# Reshaping a nanobody against a type 1 fimbrial protein

The target is a type 1 fimbrial protein from Morganellaceae: MKDFTIKLIDCPVDTTVAVRFGGTRDASDRDILAIDQVSGGATNVGIALFEKDAVSQIKLYDDSQDVQITGTEINLDYVARYKATDAATPGPANGSAVYSIQYK

Our starting nanobody, numbered sequentially rather than by an antibody scheme, is: QVKLQESGGGLVQPGESLTLSCAVSVRIPINNDLGWYRQAPGKQREMVASINNLGITNYLDSVKGRFTVSRDNTKNTVKLQMNSLKPEDTAIYYCNAVRLREGSIRFYWGQGTQVTVSS

Predicted starting complex, target first:
């Protein structure tokens, strides 16, 4: 489990946004990120993304929960967790996501 | 280091058209959104139109069909064509750019250009 933050800077107060995450989908679970395929890397594992509560999953290419922009700088907090898709094996398990703002 | 410069505002009559233009004075990363916000006296700033690097647009409901946003990545400009202007469109219009960096999303704003629709 890894907390991460996206900081919005000089953002437009009193507007509503959401974040959408994208990237390479796991072969077994389309809602989560694939890890990088490297020699000796972990198998049967992907990266699931969550809201700050670490329970509400943000599926790839779906919007996060809406966020009201209450100041000119705000932090959007999220959680990444490894998710076994079968009997996982150990090794490096890095992955990456792209993200974008959805204007409401 | 990112600078935005609006032009094309002015005073018009209801039903007339204006074209706003915004020059961005530094190279913008390929995944930046560009767009327009407006703020009327005593009101909060609101998004009017946005356009991403792929040309996908989004509009405020009250301007759909009347306003058109476009971008020219060669000239680093974004334009807002405003047709069928109404008194409720009176506001300061701000050009906006959004830049993604690792761990952050930064919004950049122009100084604004006044649009007044009288009658």

All structures and binding effects here are computed rather than measured, so they may be mistaken.

## R101S/R106Q/F107I

With R101S/R106Q/F107I, predicted affinity falls sharply. In the starting binder's CDR3 loop, R101 hydrogen-bonds through its backbone to target Y99, R106 forms a salt bridge with target D10, and F107 rests against target D10, C11 and P12. The mutant cannot be placed reliably, perhaps because it gives up both charge and an aromatic ring.

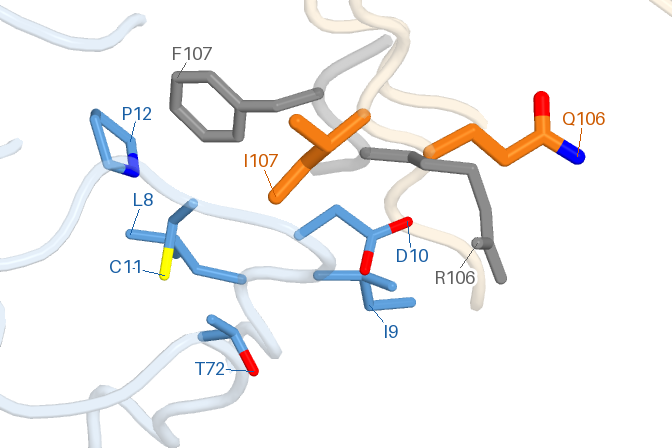
F107I and R106Q overlaid on the earlier pose near target I9 to P12, with old side chains gray, new ones orange and target residues blue. Only one of the repeated predictions is pictured each time, with dashes for its possible hydrogen bonds; the discussion ignores those that don't recur across predictions.

## S104A/I105V/F107Y

Back on the starting design, S104A/I105V/F107Y weakens the modelled interaction. The tyrosine adds a hydrogen bond to target Y103, but alanine only grazes target K7, where serine had packed. Valine keeps the backbone bonds to target K7 and I9 yet, one carbon smaller, no longer reaches I6. The lost packing may outweigh the new bond.

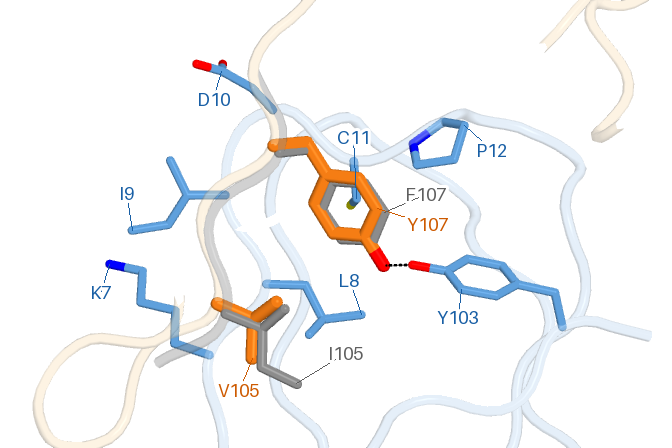
I105V and F107Y beside target K7 to P12 and Y103.

## S50P/I105K/F107M

Predicted binding is greatly reduced by S50P/I105K/F107M, and no dependable pose emerges. Binder I105 normally nestles among target I6, L8, Y99 and I101, a hydrophobic setting that probably suits lysine poorly. Proline also replaces a CDR2 serine touching target Y103, and methionine removes the ring at 107, so the blame may be shared.

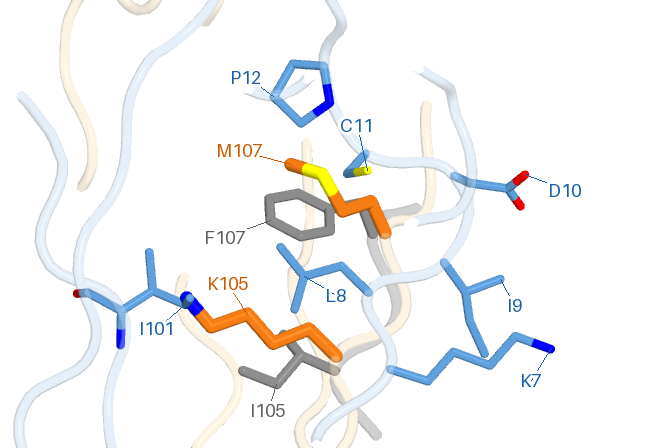
I105K and F107M overlaid on the earlier pose, near target K7 to P12 and I101.

## G103Q/I105Y/F107L

G103Q/I105Y/F107L is predicted to diminish binding severely. All three original residues pair their backbones with target K7 or I9, like neighbouring strands in a sheet. Bulkier side chains at binder 103 and 105 might disturb that pairing, but the mutant's placement is too uncertain to tell.

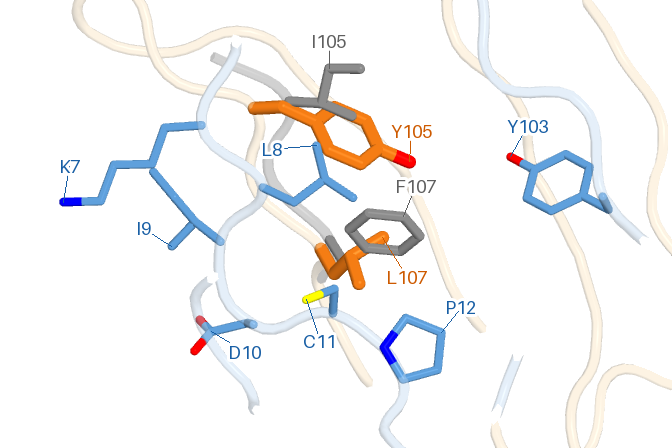
I105Y and F107L superimposed on the earlier pose, with target K7 to P12 and Y103.

## S50E/R106M/F107W

The modelled interaction gets much weaker with S50E/R106M/F107W. This mutant introduces a negative charge beside target Y103, removes the positive partner of target D10 and enlarges the ring next to target P12. Without a trustworthy pose, we cannot separate these effects.

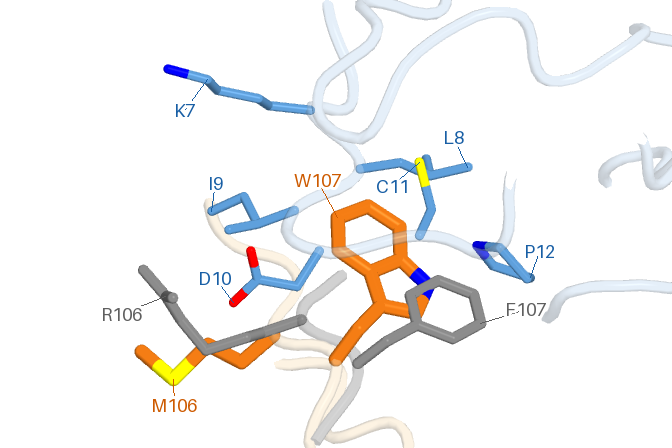
F107W and R106M placed on the earlier pose along target K7 to P12.

## I28L/L100I/F107W

With I28L/L100I/F107W, predicted affinity rises. Tryptophan gives up packing against target D10 but reaches L8, I101 and Y103, hydrogen-bonding to that tyrosine. Binder I100 leans on target Y99 as leucine did, L28 in CDR1 makes no lasting contact, and S104 gains a backbone bond to target Y99.

It is tempting to credit the larger ring, but three substitutions arrive together. We carry all three forward in the best design so far.

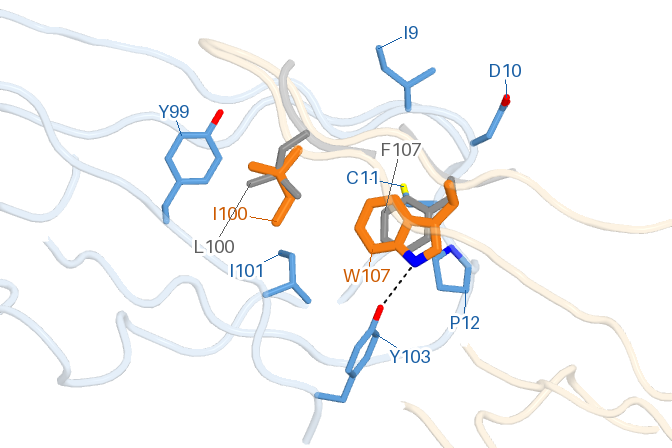
F107W and L100I among target I9 to P12, Y99, I101 and Y103.

## I100V/R101I/I105Q

I100V/R101I/I105Q greatly reduces predicted binding, leaving the complex poorly defined. Binder positions 100 and 101 both contacted target Y99, while glutamine brings a polar amide to the hydrophobic site around binder 105. Burying that amide is plausibly costly.

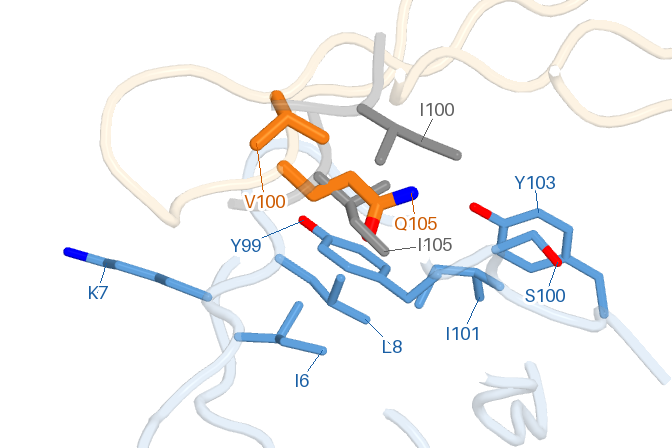
I105Q and I100V near target I6 to L8 and Y99 to I101.

## I100W/G103Y/R106Y

Predicted affinity falls steeply for I100W/G103Y/R106Y. The three new aromatic residues preserve contacts with target Y99, K7 and I9, respectively. However, the salt bridge to target D10 disappears, as do the backbone bonds from binder 103 and 104 to target Y99. Binder W107 also loses its packing against target I101 and its bond to target Y103, suggesting that the extra bulk unsettles the loop.

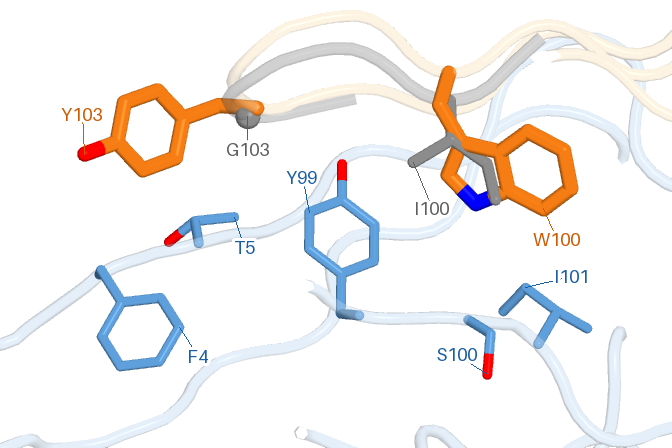
G103Y and I100W with target F4, T5 and Y99 to I101.

## R101G/S104A/R106Y

R101G/S104A/R106Y makes the modelled interaction far weaker. The nanobody sits differently, with residue 106 leaving target I9 and D10 for S96. Binder G101 and A104 merely brush target Y99, to which their predecessors hydrogen-bonded. A more flexible loop lacking both arginines may hold its position less well.

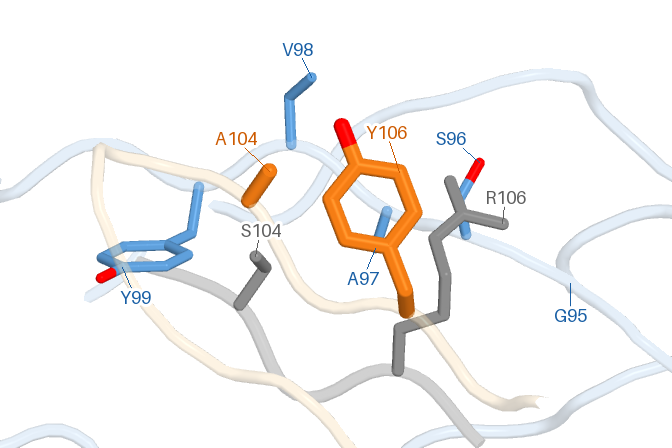
S104A and R106Y near target G95 to Y99, with the old binder overlaid on the new pose.

## I100T/I105T/R106T

Three threonines, I100T/I105T/R106T, are predicted to diminish binding drastically, and no convincing arrangement appears. Threonine branches like isoleucine but is smaller and polar, so it probably covers target I6, L8 and Y99 poorly. Nor can it form arginine's salt bridge.

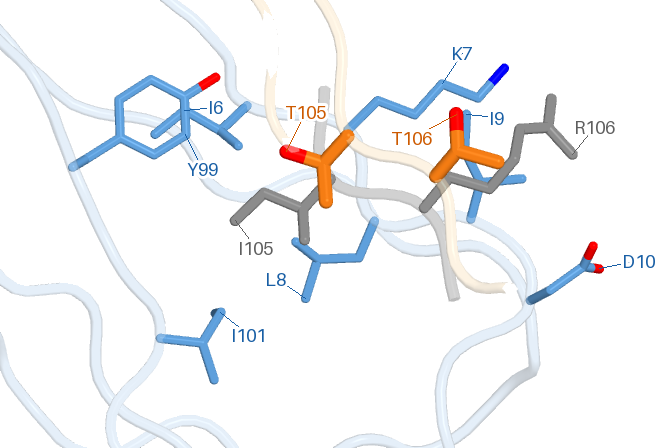
I105T and R106T on the earlier pose, beside target I6 to D10, Y99 and I101.

## N31E/I105N/R106Q

For N31E/I105N/R106Q, predicted binding is again much reduced, with no reliable placement. Binder N31 had no persistent target contact, so suspicion falls more on CDR3, where amides replace a hydrophobic anchor and the charge facing target D10.

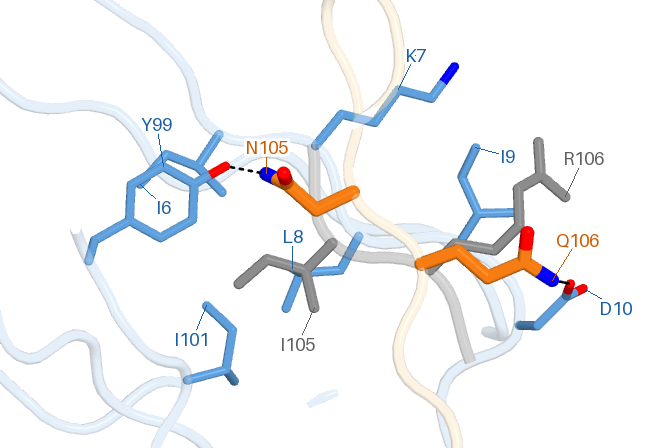
I105N and R106Q alongside target I6 to D10, Y99 and I101.

## R106L

R106L alone makes predicted affinity fall sharply. Arginine lay against target I9 while pairing with D10; with leucine, the nanobody finds no clear seat. Here we can assign the loss to one substitution. A hydrophobic side chain seems insufficient, though we cannot tell whether arginine's charge, reach or unbranched shape matters most.

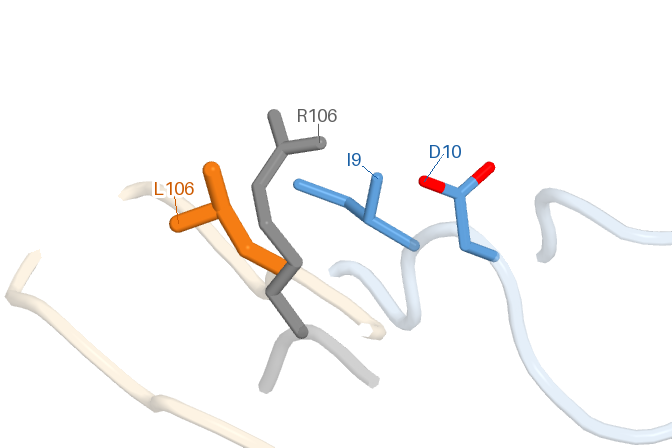
R106L overlaid on the earlier pose next to target I9 and D10.

## V98T/R101N/R106Y

The modelled interaction gets weaker with V98T/R101N/R106Y, and the pose shifts. Binder V98 scarcely met target Y103, whereas threonine touches and hydrogen-bonds to target K2. Binder N101 retains the backbone bond to target Y99, but Y106 again lands on target S96. The new contacts apparently fail to make up for those lost at target I9 and D10.

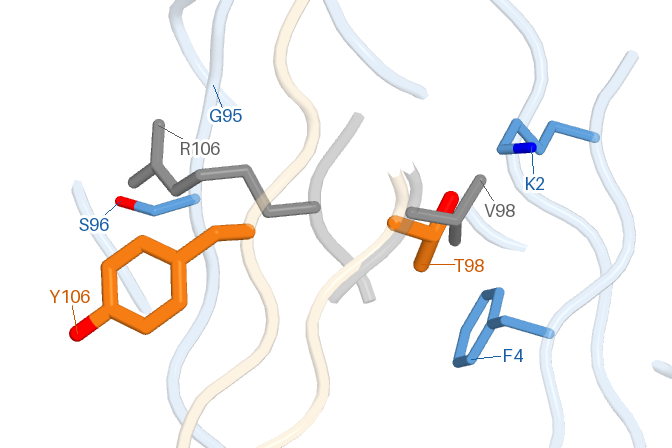
R106Y and V98T near target K2, F4, G95 and S96, with the old binder superimposed on the new pose.

## R101F/S104R/I105L

R101F/S104R/I105L is predicted to diminish binding greatly, and its geometry is uncertain. Arginine at binder 104 might be repelled by target K7, which the serine touched. Leucine keeps binder 105 hydrophobic but branches differently, and phenylalanine replaces a charged residue near target Y99. Any of these could contribute.

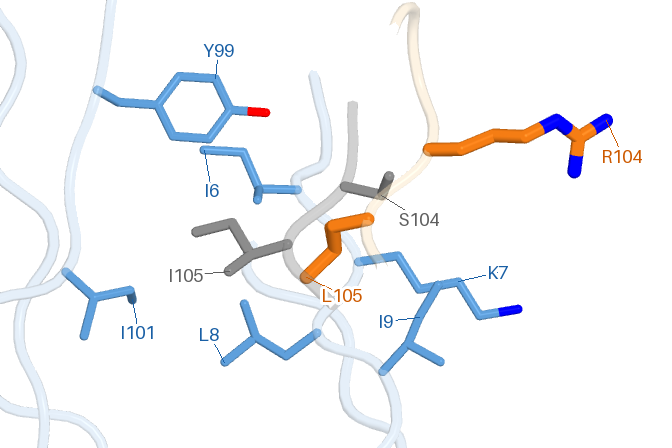
I105L and S104R beside target I6 to I9, Y99 and I101.

## W107F

Predicted binding is improved by the reversion W107F. Phenylalanine gives up tryptophan's contacts with target Y103 but keeps L8, C11, P12 and I101, and regains D10. Binder S104 slips off target K7, while binder D33 and S50 recover their contacts with target Y103, perhaps because the smaller ring leaves room.

This becomes the best design so far. It differs from the start only by I28L/L100I, so the earlier gain traces to one or both of those substitutions, although their own contacts do not explain why.

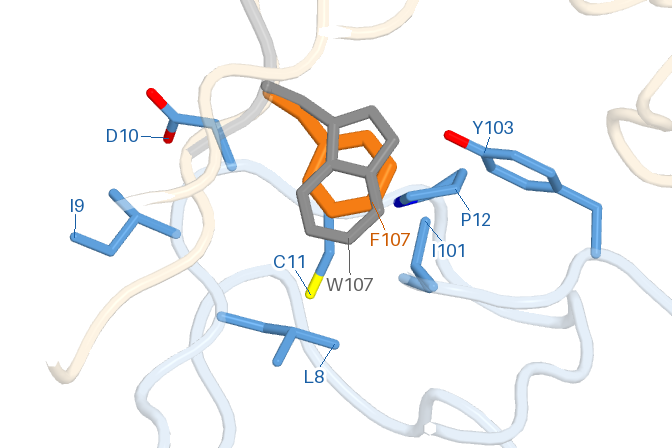
W107F among target L8 to P12, I101 and Y103.

## N58Q/G103L/S104I

N58Q/G103L/S104I is predicted to boost binding, and we keep all three substitutions. In CDR2, the longer glutamine retains asparagine's bond to the backbone of target Y103, packs against that residue and adds a bond to the backbone of target I101. In CDR3, L103 now covers target I6 while still pairing with K7, and I104 meets target I9.

Hydrogen bonds to target Y99 pass from binder 101, 103 and 104 to N31 and E102, and binder R106 loses its salt bridge. The added packing and bonds may outweigh those losses, but no single substitution can claim the credit.

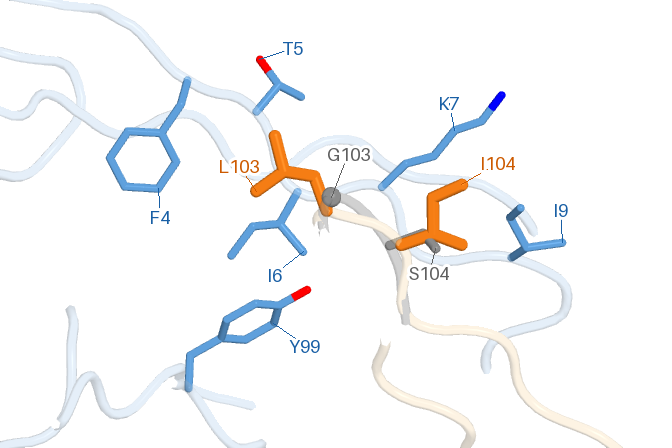
G103L and S104I with target F4 to K7, I9 and Y99.

## What this target wants from a binder

The best design overall carries I28L/N58Q/L100I/G103L/S104I, with predicted binding far stronger than at the start: QVKLQESGGGLVQPGESLTLSCAVSVRLPINNDLGWYRQAPGKQREMVASINNLGITQYLDSVKGRFTVSRDNTKNTVKLQMNSLKPEDTAIYYCNAVRIRELIIRFYWGQGTQVTVSS

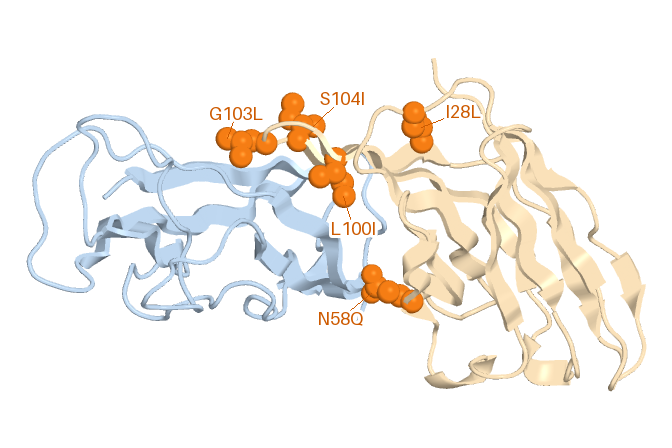
The final complex, with the target pale blue, the binder pale orange and side chains that differ from the start as orange spheres.

The predictions favor a CDR3 whose backbone pairs with target K7 and I9 through binder positions 103, 105 and 107. At 105, they favor isoleucine against target I6, L8 and Y99. Every replacement fares worse, though always alongside other substitutions. At binder 107, phenylalanine beside target C11 and P12 beats tryptophan in a direct comparison. Arginine is preferred at binder 106, where it lies against target I9 even when the salt bridge is absent.

Around that core, the best model places the binder's hydrophobic I100, L103 and I104 against target Y99, I6 and I9, respectively. Binder D33, M47, S50 and Q58 surround target Y103 with packing and hydrogen bonds, while the untested framework residues Y37 and W109 cover target P12.

The predictions discourage polar or charged residues at binder 105, replacing R106, and loading CDR3 with several extra aromatic rings. They favor a loop that fits as a whole, even at the cost of an individual hydrogen bond.